The target was a Pirin family protein from Pantoea.

Target sequence: MNIVRANPEQLFEYGPFTVRRQRPGEALSPLLSVDLMSLKLDARMPMQQHQDEEVFTYLWRGSMQHQDSNGERTQLSAKRVMVVNAGEGVQYEESVPLFEAELLQAVIRPSQPGGEAMTQVLERDQGIMTNGWTELAGPEASDAPLELRQEAYIYDTLLERNQSLDVPAMPGFVAWLTVLEGIIRVGNQRLGRGDVLTGSGSGVEMTGERDANLVCFLVKPDGPA

Starting binder sequence: MTFDEALKKLNEKAKTNPELKKQMDRLFKKFYEYEKKYGVKLGGTSKKDKYYKDVFFRFIKFLVEYEITDGNLDVMLDVADEEFDRKLK

Here is the predicted structure of the unmutated complex.
């Protein structure tokens, strides 16, 4: 497991919103990008075309409106997680009319291009699980509530102070674990907001030092072994 | 648009839209409960009163402009619960 520290080169500011873009690289292909975003009131990401991508949208604070080209509106929050399987094409816009938002948005390459566009929402009344992983998204054959058209899994947890949890692991999969808020300790290293723990192997223990919101991707790399 | 203008528009739209009327009544009831819980008022002059009014205004404008459909007001009010605990406590 390796640590990728947040750095200034990842930051982009566009008036009402700030993006920290993580670029996992070939070792995590098909995970193309992971953006941490802070959106102020009235922030708007205008209607744009998406094609041949899986878009995962995850809030840990505030709210965001998703509106597609048919005018259908979905309010996202920490209790409403979205996957867009863009397939042959879909258009949508995102805006912040009610509360400033903190969110993660990731793009995953599907295993096959094309297919019917689909938008999926997971609504979780009980909210985030503490000190244990919830499988939010996974391949079609998985039991995950959100379908990805790729060999990839997405988990979240709130790891409380002084609690321990292992990084998710499966044979042949590589992890990309992002700290959204709080502090975790791995060995002698502390990871905070925007820091990443990445690599393979089981039994990698994390300990909460300050209650931490964590999202972890597991992907099967699709480059040469 | 001002708070009073938005409120007037919402009331006018609700006269002919029973679902919007229902959502408006739920919003007003929930915000009355916030007033009691946090000791804030629409007519108040404190910093907390002004923030409270601003959020209420955003909800009124949202109902006027978008006429809530699926996904209902409960999701947005759950977020309001969290944000008010942070800002008004």
């Amino acid at each position: 497991m390796n640590i990728v520290r947040a750095n200034p080169e990842q930051l982009f500011e566009y008036g009402p919103f700030t993006v920290r873009r993580q670029r996992p690289g070939e070792a995590l292909s098909p995970l193309l990008s992971v953006d941490l975003m802070s959106l102020k009131l009235d922030a708007r990401m205008p209607m744009q075309q998406h094609q041949d991508e899986e878009v995962f949208t995850y809030l840990w604070r505030g709210s965001m409106q998703h509106q597609d080209s048919n005018g259908e509106r979905t309010q996202l929050s920490a209790k409403r997680v979205m996957v867009v399987n863009a397939g042959e094409g879909v258009q949508y816009e995102e805006s912040v009319p009610l509360f400033e938002a903190e969110l993660l948005q990731a793009v995953i390459r599907p295993s096959q291009p094309g297919g019917e566009a689909m938008t999926q929402v997971l609504e979780r009344d009980q909210g985030i699980m503490t000190n244990g992983w919830t499988e939010l998204a996974g391949p079609e054959a998985s039991d995950a509530p959100l379908e990805l058209r790729q060999e990839a899994y997405i988990y979240d947890t709130l790891l409380e102070r002084n609690q321990s949890l292992d990084v998710p692991a499966m044979p042949g999969f590589v992890a990309w674990l992002t700290v959204l808020e709080g502090i975790i300790r791995v060995g002698n290293q502390r990871l905070g907001r925007g820091d990443v723990l990445t690599g393979s192997g089981s039994g990698v223990e994390m300990t909460g030092e300050r209650d931490a919101n964590l999202v972890c991707f597991l992907v099967k790399p699709d480059g040469p072994a | 648009m001002t708070f009073d203008e938005a409120l007037k528009k919402l009331n006018e739209k609700a006269k002919t839209n029973p679902e919007l009327k229902k959502q408006m009544d739920r919003l007003f009831k929930k915000f009355y409960e916030y007033e009691k819980k946090y000791g804030v008022k629409l007519g108040g002059t404190s910093k907390k009163d002004k923030y409270y009014k601003d959020v209420f205004f955003r909800f009124i404008k949202f109902l006027v402009e978008y006429e809530i459909t699926d996904g209902n007001l409960d999701v947005m009010l759950d977020v309001a619960d969290e944000e008010f605990d942070r800002k008004l406590k």

Nothing here was measured; every structure and outcome is a computed prediction.

## Step 1: R58W, E83Q, R86Q

Binder Arg58, in helix 3, lay against target Leu41 and Leu98 and hydrogen-bonded to the Leu98 backbone. In helix 4, Glu83 touched target Phe99 and formed a salt bridge with target Arg61, which binder Arg86 also contacted despite their like charges. When the three substitutions were introduced, the predicted complex was weaker.

Trp58 touched target Pro97 and Leu98 without the backbone bond, Gln83 lost the salt bridge, and Gln86 made no lasting contact. The lost polar interactions probably outweighed any relief of repulsion. The starting design remained the current lead.

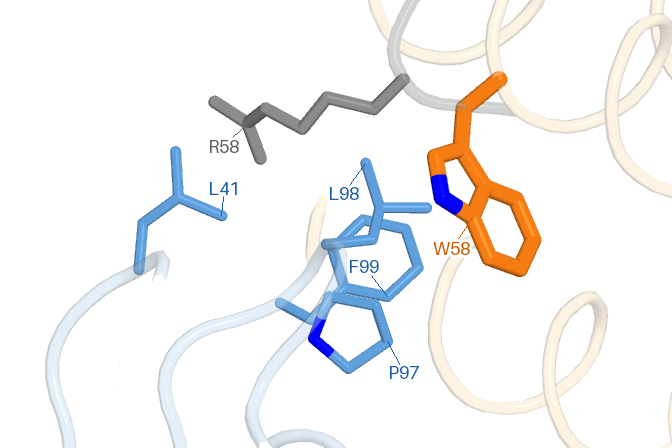
R58W, with the old side chain in gray, the new one in orange, and target Leu41, Pro97, Leu98 and Phe99 in blue. Throughout, dashed lines are the polar contacts of just the one model drawn; some don't hold up in repeat predictions, and the text doesn't count them.

## Step 2: V79N, A80W

In binder helix 4, Val79 rested on target Gly62, Ser63 and Phe99, and Ala80 also met Phe99. With V79N and A80W, the modelled complex seemed far more loosely bound.

Neither new residue could be placed reliably, so contacts offered no explanation. A polar amide beside a bulky indole may have suited this close-fitting patch poorly.

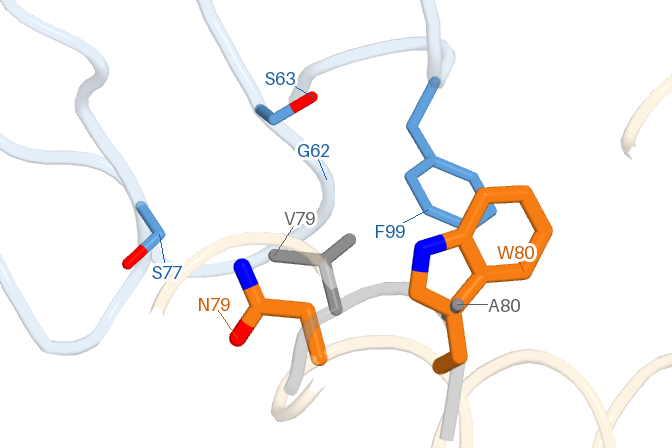
V79N and A80W with target Gly62, Ser63, Ser77 and Phe99.

## Step 3: D78R, V79L

Binder Asp78 formed a salt bridge with target Lys79, while its neighbor Val79 sat against the target's Gly62–Ser63 loop. When D78R and V79L entered the current lead, predicted binding declined sharply.

Arg78 put a positive charge beside target Lys79, and Leu79 exchanged target Gly62 for Ser77. Binder Ala80 lost target Phe99, and Glu83 lost its salt bridge. Repulsion and crowding could both have contributed.

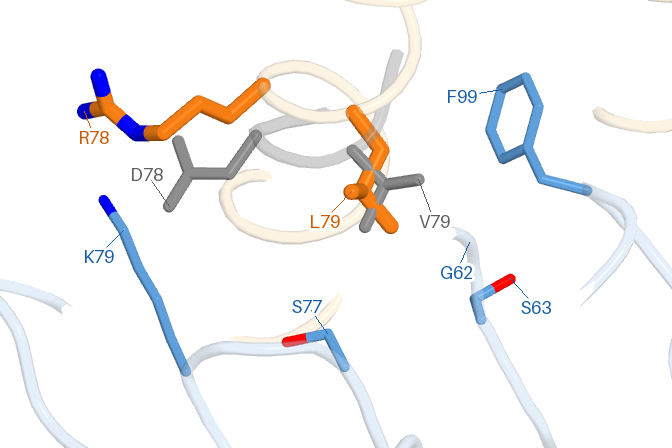
V79L and D78R with target Gly62, Ser63, Ser77, Lys79 and Phe99.

## Step 4: M76K, R86Q

Binder Met76, in helix 4, lay against target Gln75 and Leu98, and Arg86 against target Arg61. When M76K and R86Q were introduced, the computed complex was much weaker.

Lys76 kept both neighbors and hydrogen-bonded to Gln75, while Gln86 bonded to Arg61. However, binder Phe62 lost target Gln75, and Asp78 lost its salt bridge. The new bonds probably could not repay the cost of placing a charge against a leucine.

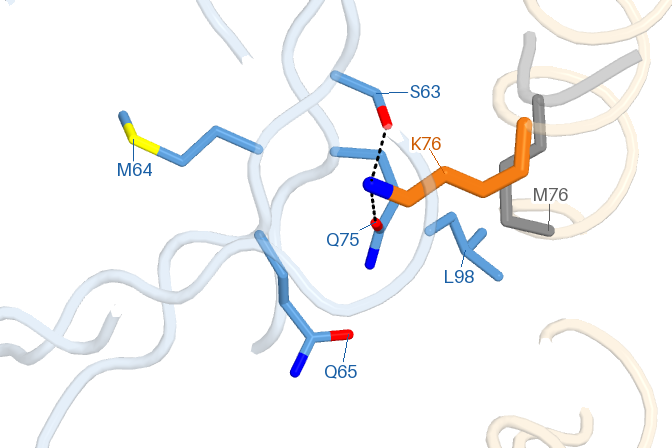
M76K with target Ser63, Gln65, Gln75 and Leu98.

## Step 5: G71H, V79K

Binder Gly71, early in helix 4, only grazed target Arg80, whereas Val79 fitted against target Gly62, Ser63 and Phe99. With G71H and V79K, the predicted complex seemed much more loosely bound.

The placement of both new residues was uncertain. Burying a long, charged lysine in the valine's place was a plausible cause, though no contacts confirmed it.

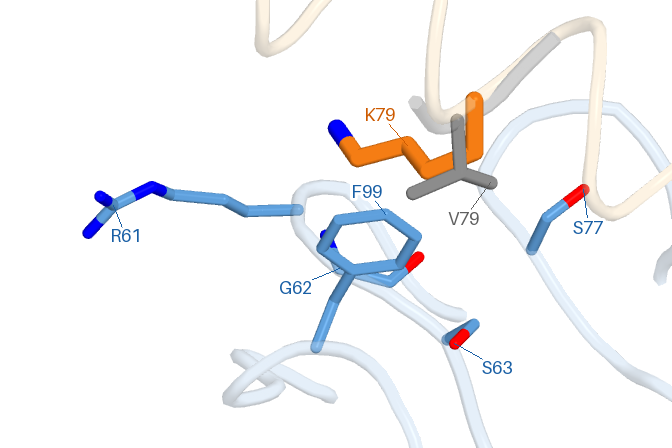
V79K with target Arg61, Gly62, Ser63 and Phe99.

## Step 6: V79T, E83D

Binder Val79 and Glu83 both touched target Phe99; the valine also met target Gly62 and Ser63, and the glutamate paired with target Arg61. When V79T and E83D entered the current lead, predicted binding improved, and both were carried forward.

Thr79 kept the valine's contacts. Asp83 stayed on Phe99 without the salt bridge, and binder Phe62 lost target Gln75, so the contacts did not explain the gain. Threonine may have offered valine's shape with a polarity better suited to the loop, but neither substitution was tested alone.

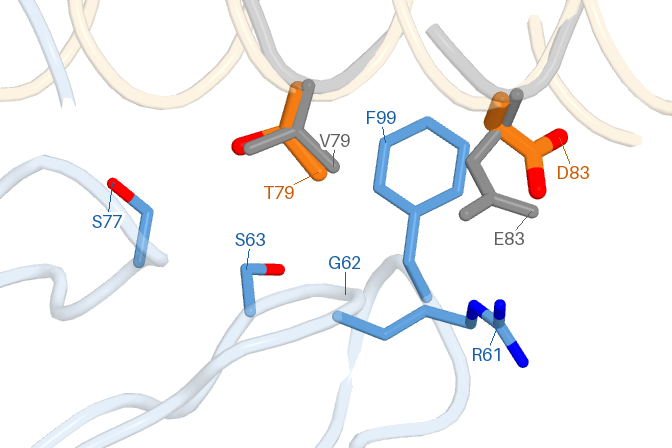
V79T and E83D with target Arg61, Gly62, Ser63 and Phe99.

## Step 7: G71Q, D83Y

In the current lead, the Gly71 backbone hydrogen-bonded to target Arg80, and Asp83 touched target Phe99. When G71Q and D83Y were introduced, the modelled complex was far weaker.

Gln71 only brushed Arg80. Tyr83 added contacts with target Arg61, Gly62 and Glu100, bonding to the backbone of the latter two. Meanwhile, binder Arg58 left target Leu98 for Asp42 and Pro97. The larger side chains may have shifted the binder and cost it a useful anchor.

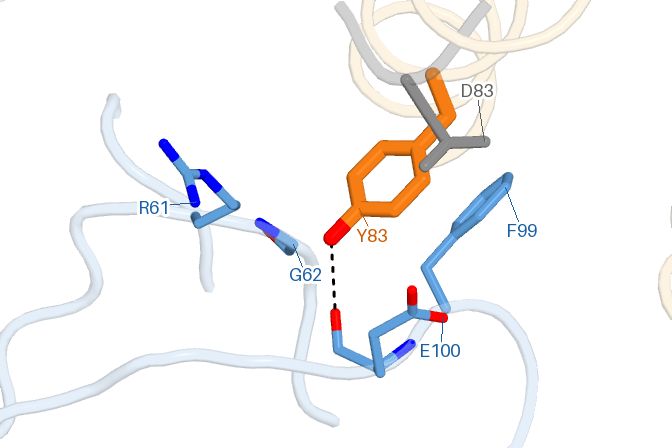
D83Y with target Arg61, Gly62, Phe99 and Glu100.

## Step 8: K22R, F62Y, M76I

Binder Lys22, in helix 2, had no lasting target contact. Phe62, in helix 3, lay on target Gln65, Pro97 and Leu98, and Met76 on target Gln75 and Leu98. With all three substitutions, the predicted complex seemed more tightly bound, and this design became the current lead.

Tyr62 kept the ring's contacts and added hydrogen bonds to Gln65 and Gln75. Ile76 retained the methionine's partners, Arg22 stayed uninvolved, and binder Asn72 gained contact with target Thr74. A hydroxyl reaching the glutamine amides was an attractive explanation, although its effect was not isolated.

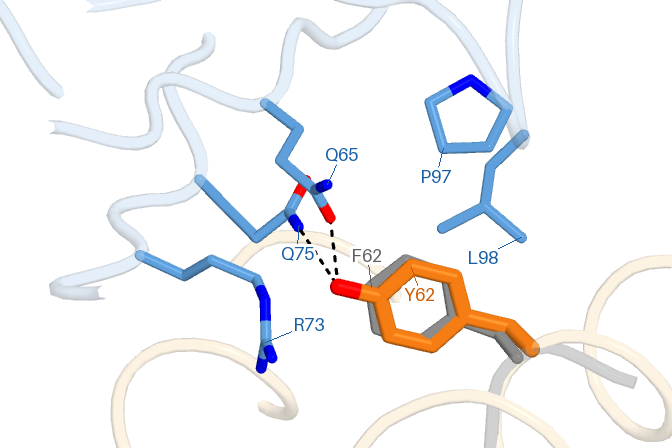
F62Y with target Gln65, Gln75, Pro97 and Leu98.

## Step 9: T16K, V75T

Binder Thr16, in helix 1, did not engage the target, while Val75, in helix 4, touched target Gln75 and Arg80. When T16K and V75T entered the current lead, computed binding held steady, and neither was kept.

Lys16 found no partner. Thr75 preserved the packing and hydrogen-bonded to Arg80, perhaps merely replacing a bond to water.

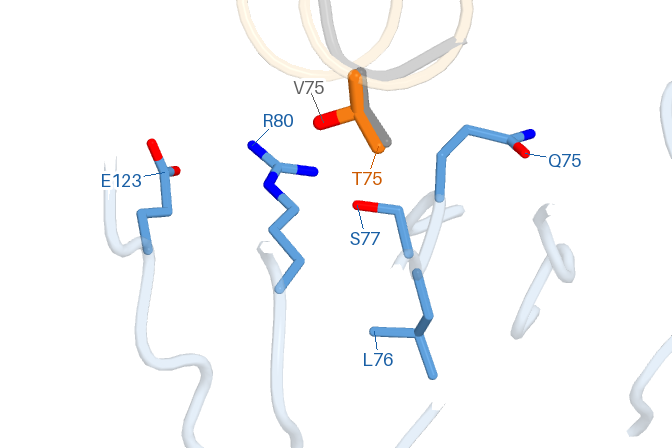
V75T with target Gln75, Ser77 and Arg80.

## Step 10: R58E, N72D, D83L

Binder Arg58 held target Leu41 and Leu98, and Asp83 touched target Phe99. Asn72, in binder helix 4, hydrogen-bonded to target Arg80 and to the strand backbone at Arg73 and Gln75. When the three substitutions were introduced, the predicted complex was much weaker.

Glu58 scarcely reached the target, Asp72 gained a salt bridge to Arg80 but lost the Arg73 bond, and Leu83 stayed on Phe99. Binder Val55 and Ala80 lost Phe99, although Tyr66 and Ile76 gained contacts. The missing backbone bonds probably contributed to the decline.

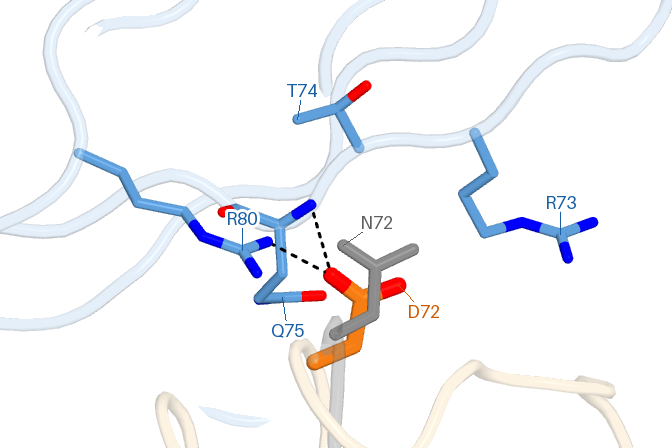
N72D with target Arg73, Thr74, Gln75 and Arg80.

## Step 11: K53T, G71S

Binder Lys53, in helix 3, had no regular target partner, and Gly71 grazed target Arg80. With K53T and G71S, the modelled complex seemed about as tightly bound, so the current lead stood.

Thr53 remained uninvolved, while Ser71 hydrogen-bonded to Arg80. A small side chain apparently fitted here without adding much.

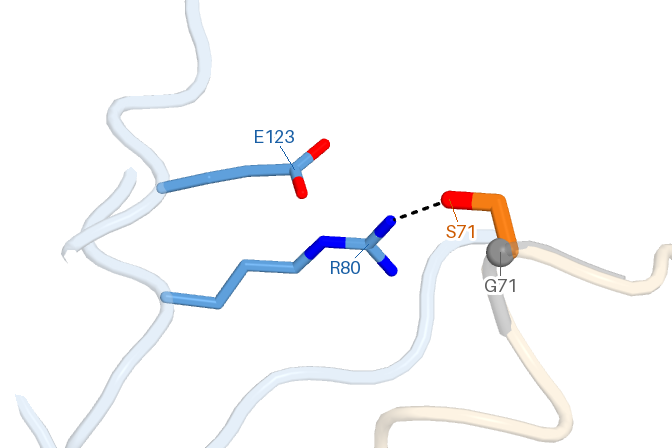
G71S with target Arg80 and Glu123.

## Step 12: G71Y, V75W

Binder Gly71 lay just within reach of target Arg80, and Val75 rested on target Gln75 and Arg80. When G71Y and V75W entered the current lead, predicted binding fell steeply.

Both aromatics hydrogen-bonded to target Glu123, and Trp75 also reached target Thr74. However, binder Asn72 lost Thr74 and its bonds to the target backbone. The added bulk probably pushed it away from the strand.

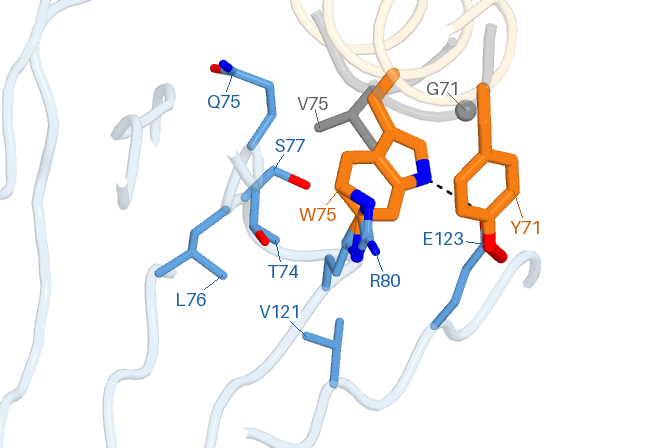
V75W and G71Y with target Thr74, Gln75, Arg80 and Glu123.

## Step 13: E65K, D83E

Binder Glu65, in helix 3, made no persistent target contact, and Asp83 touched target Phe99. When E65K and D83E were introduced, the computed complex was essentially no different, and neither was retained.

Lys65 stayed free of the target, and Glu83 touched Phe99 without recovering the salt bridge to target Arg61. Either acid seemed acceptable, hinting that Thr79 had mattered more in step 6.

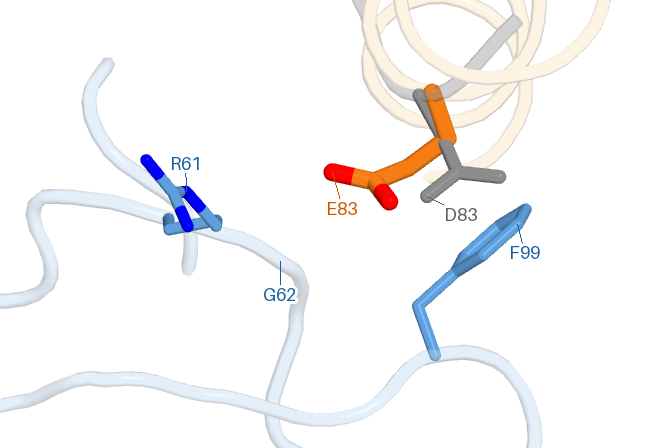
D83E with target Arg61, Gly62 and Phe99.

## Step 14: E19K, D54G, V75T

Binder Glu19 (helix 2) and Asp54 (helix 3) lacked stable target contacts; Val75 met target Gln75 and Arg80. With these substitutions, the predicted complex seemed about as tightly bound, and the current lead was kept.

Of the three, only Thr75 engaged the target, again bonding to Arg80 with no evident benefit.

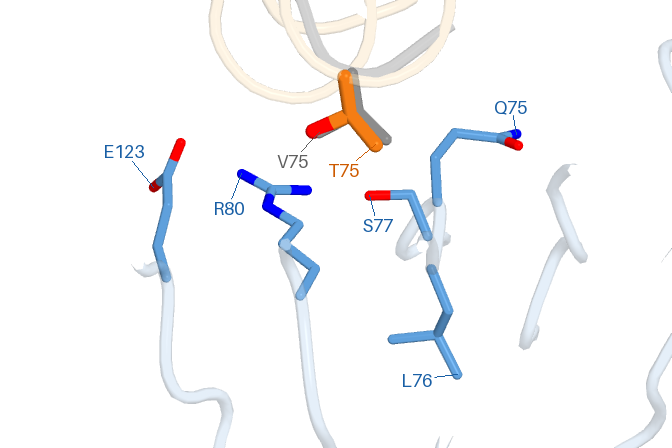
V75T beside target Gln75, Arg80 and Glu123.

## Step 15: I68V, V75T, F84M

Binder Ile68, in a loop, and Phe84, in helix 4, had no lasting target partners, while Val75 touched target Gln75 and Arg80. When these substitutions entered the current lead, modelled binding held steady, and none was adopted.

Val68 and Met84 gained no contacts. Thr75 repeated its bond to Arg80, supporting the inference that valine and threonine were interchangeable here.

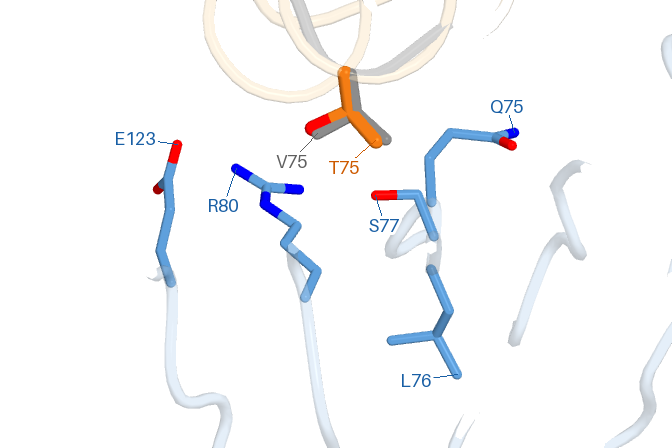
V75T near target Gln75, Leu76 and Arg80.

## The final design and the target's preferences

The best design came from step 8 and carried K22R, F62Y, M76I, V79T and E83D. It was predicted to bind far better than the start, with a confidently modelled interface.

Final binder sequence: MTFDEALKKLNEKAKTNPELKRQMDRLFKKFYEYEKKYGVKLGGTSKKDKYYKDVFFRFIKYLVEYEITDGNLDVILDTADEDFDRKLK

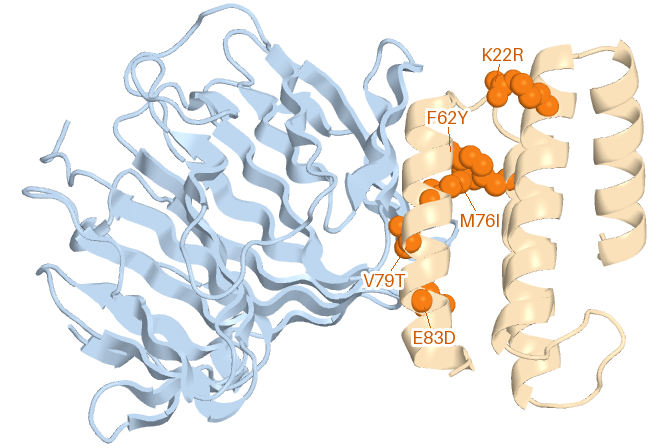
The final complex, with the target in pale blue, the binder in pale orange, and side chains that differ from the start as orange spheres.

The predictions favor covering target Pro97, Leu98 and Phe99 with helices 3 and 4, using nonpolar binder residues at 55, 59, 76 and 80 and a compact, branched one such as threonine at 79. Around this core, they favor polar anchors: binder Arg58 on the target's Leu98 backbone, Tyr62 reaching target Gln65 and Gln75, and Asn72 on the target backbone at Arg73 and Gln75. The binder tolerated glycine or serine at 71, valine or threonine at 75, and either acid at 83.

Designs fared worse in the predictions with bulky residues at binder positions 71, 75, 79, 80 or 83, positive charges at 76, 78 or 79, or a replacement for Arg58, although each of these was tested only alongside other substitutions. Overall, the predictions favor adding hydrogen bonds only where the existing packing and backbone anchors survive.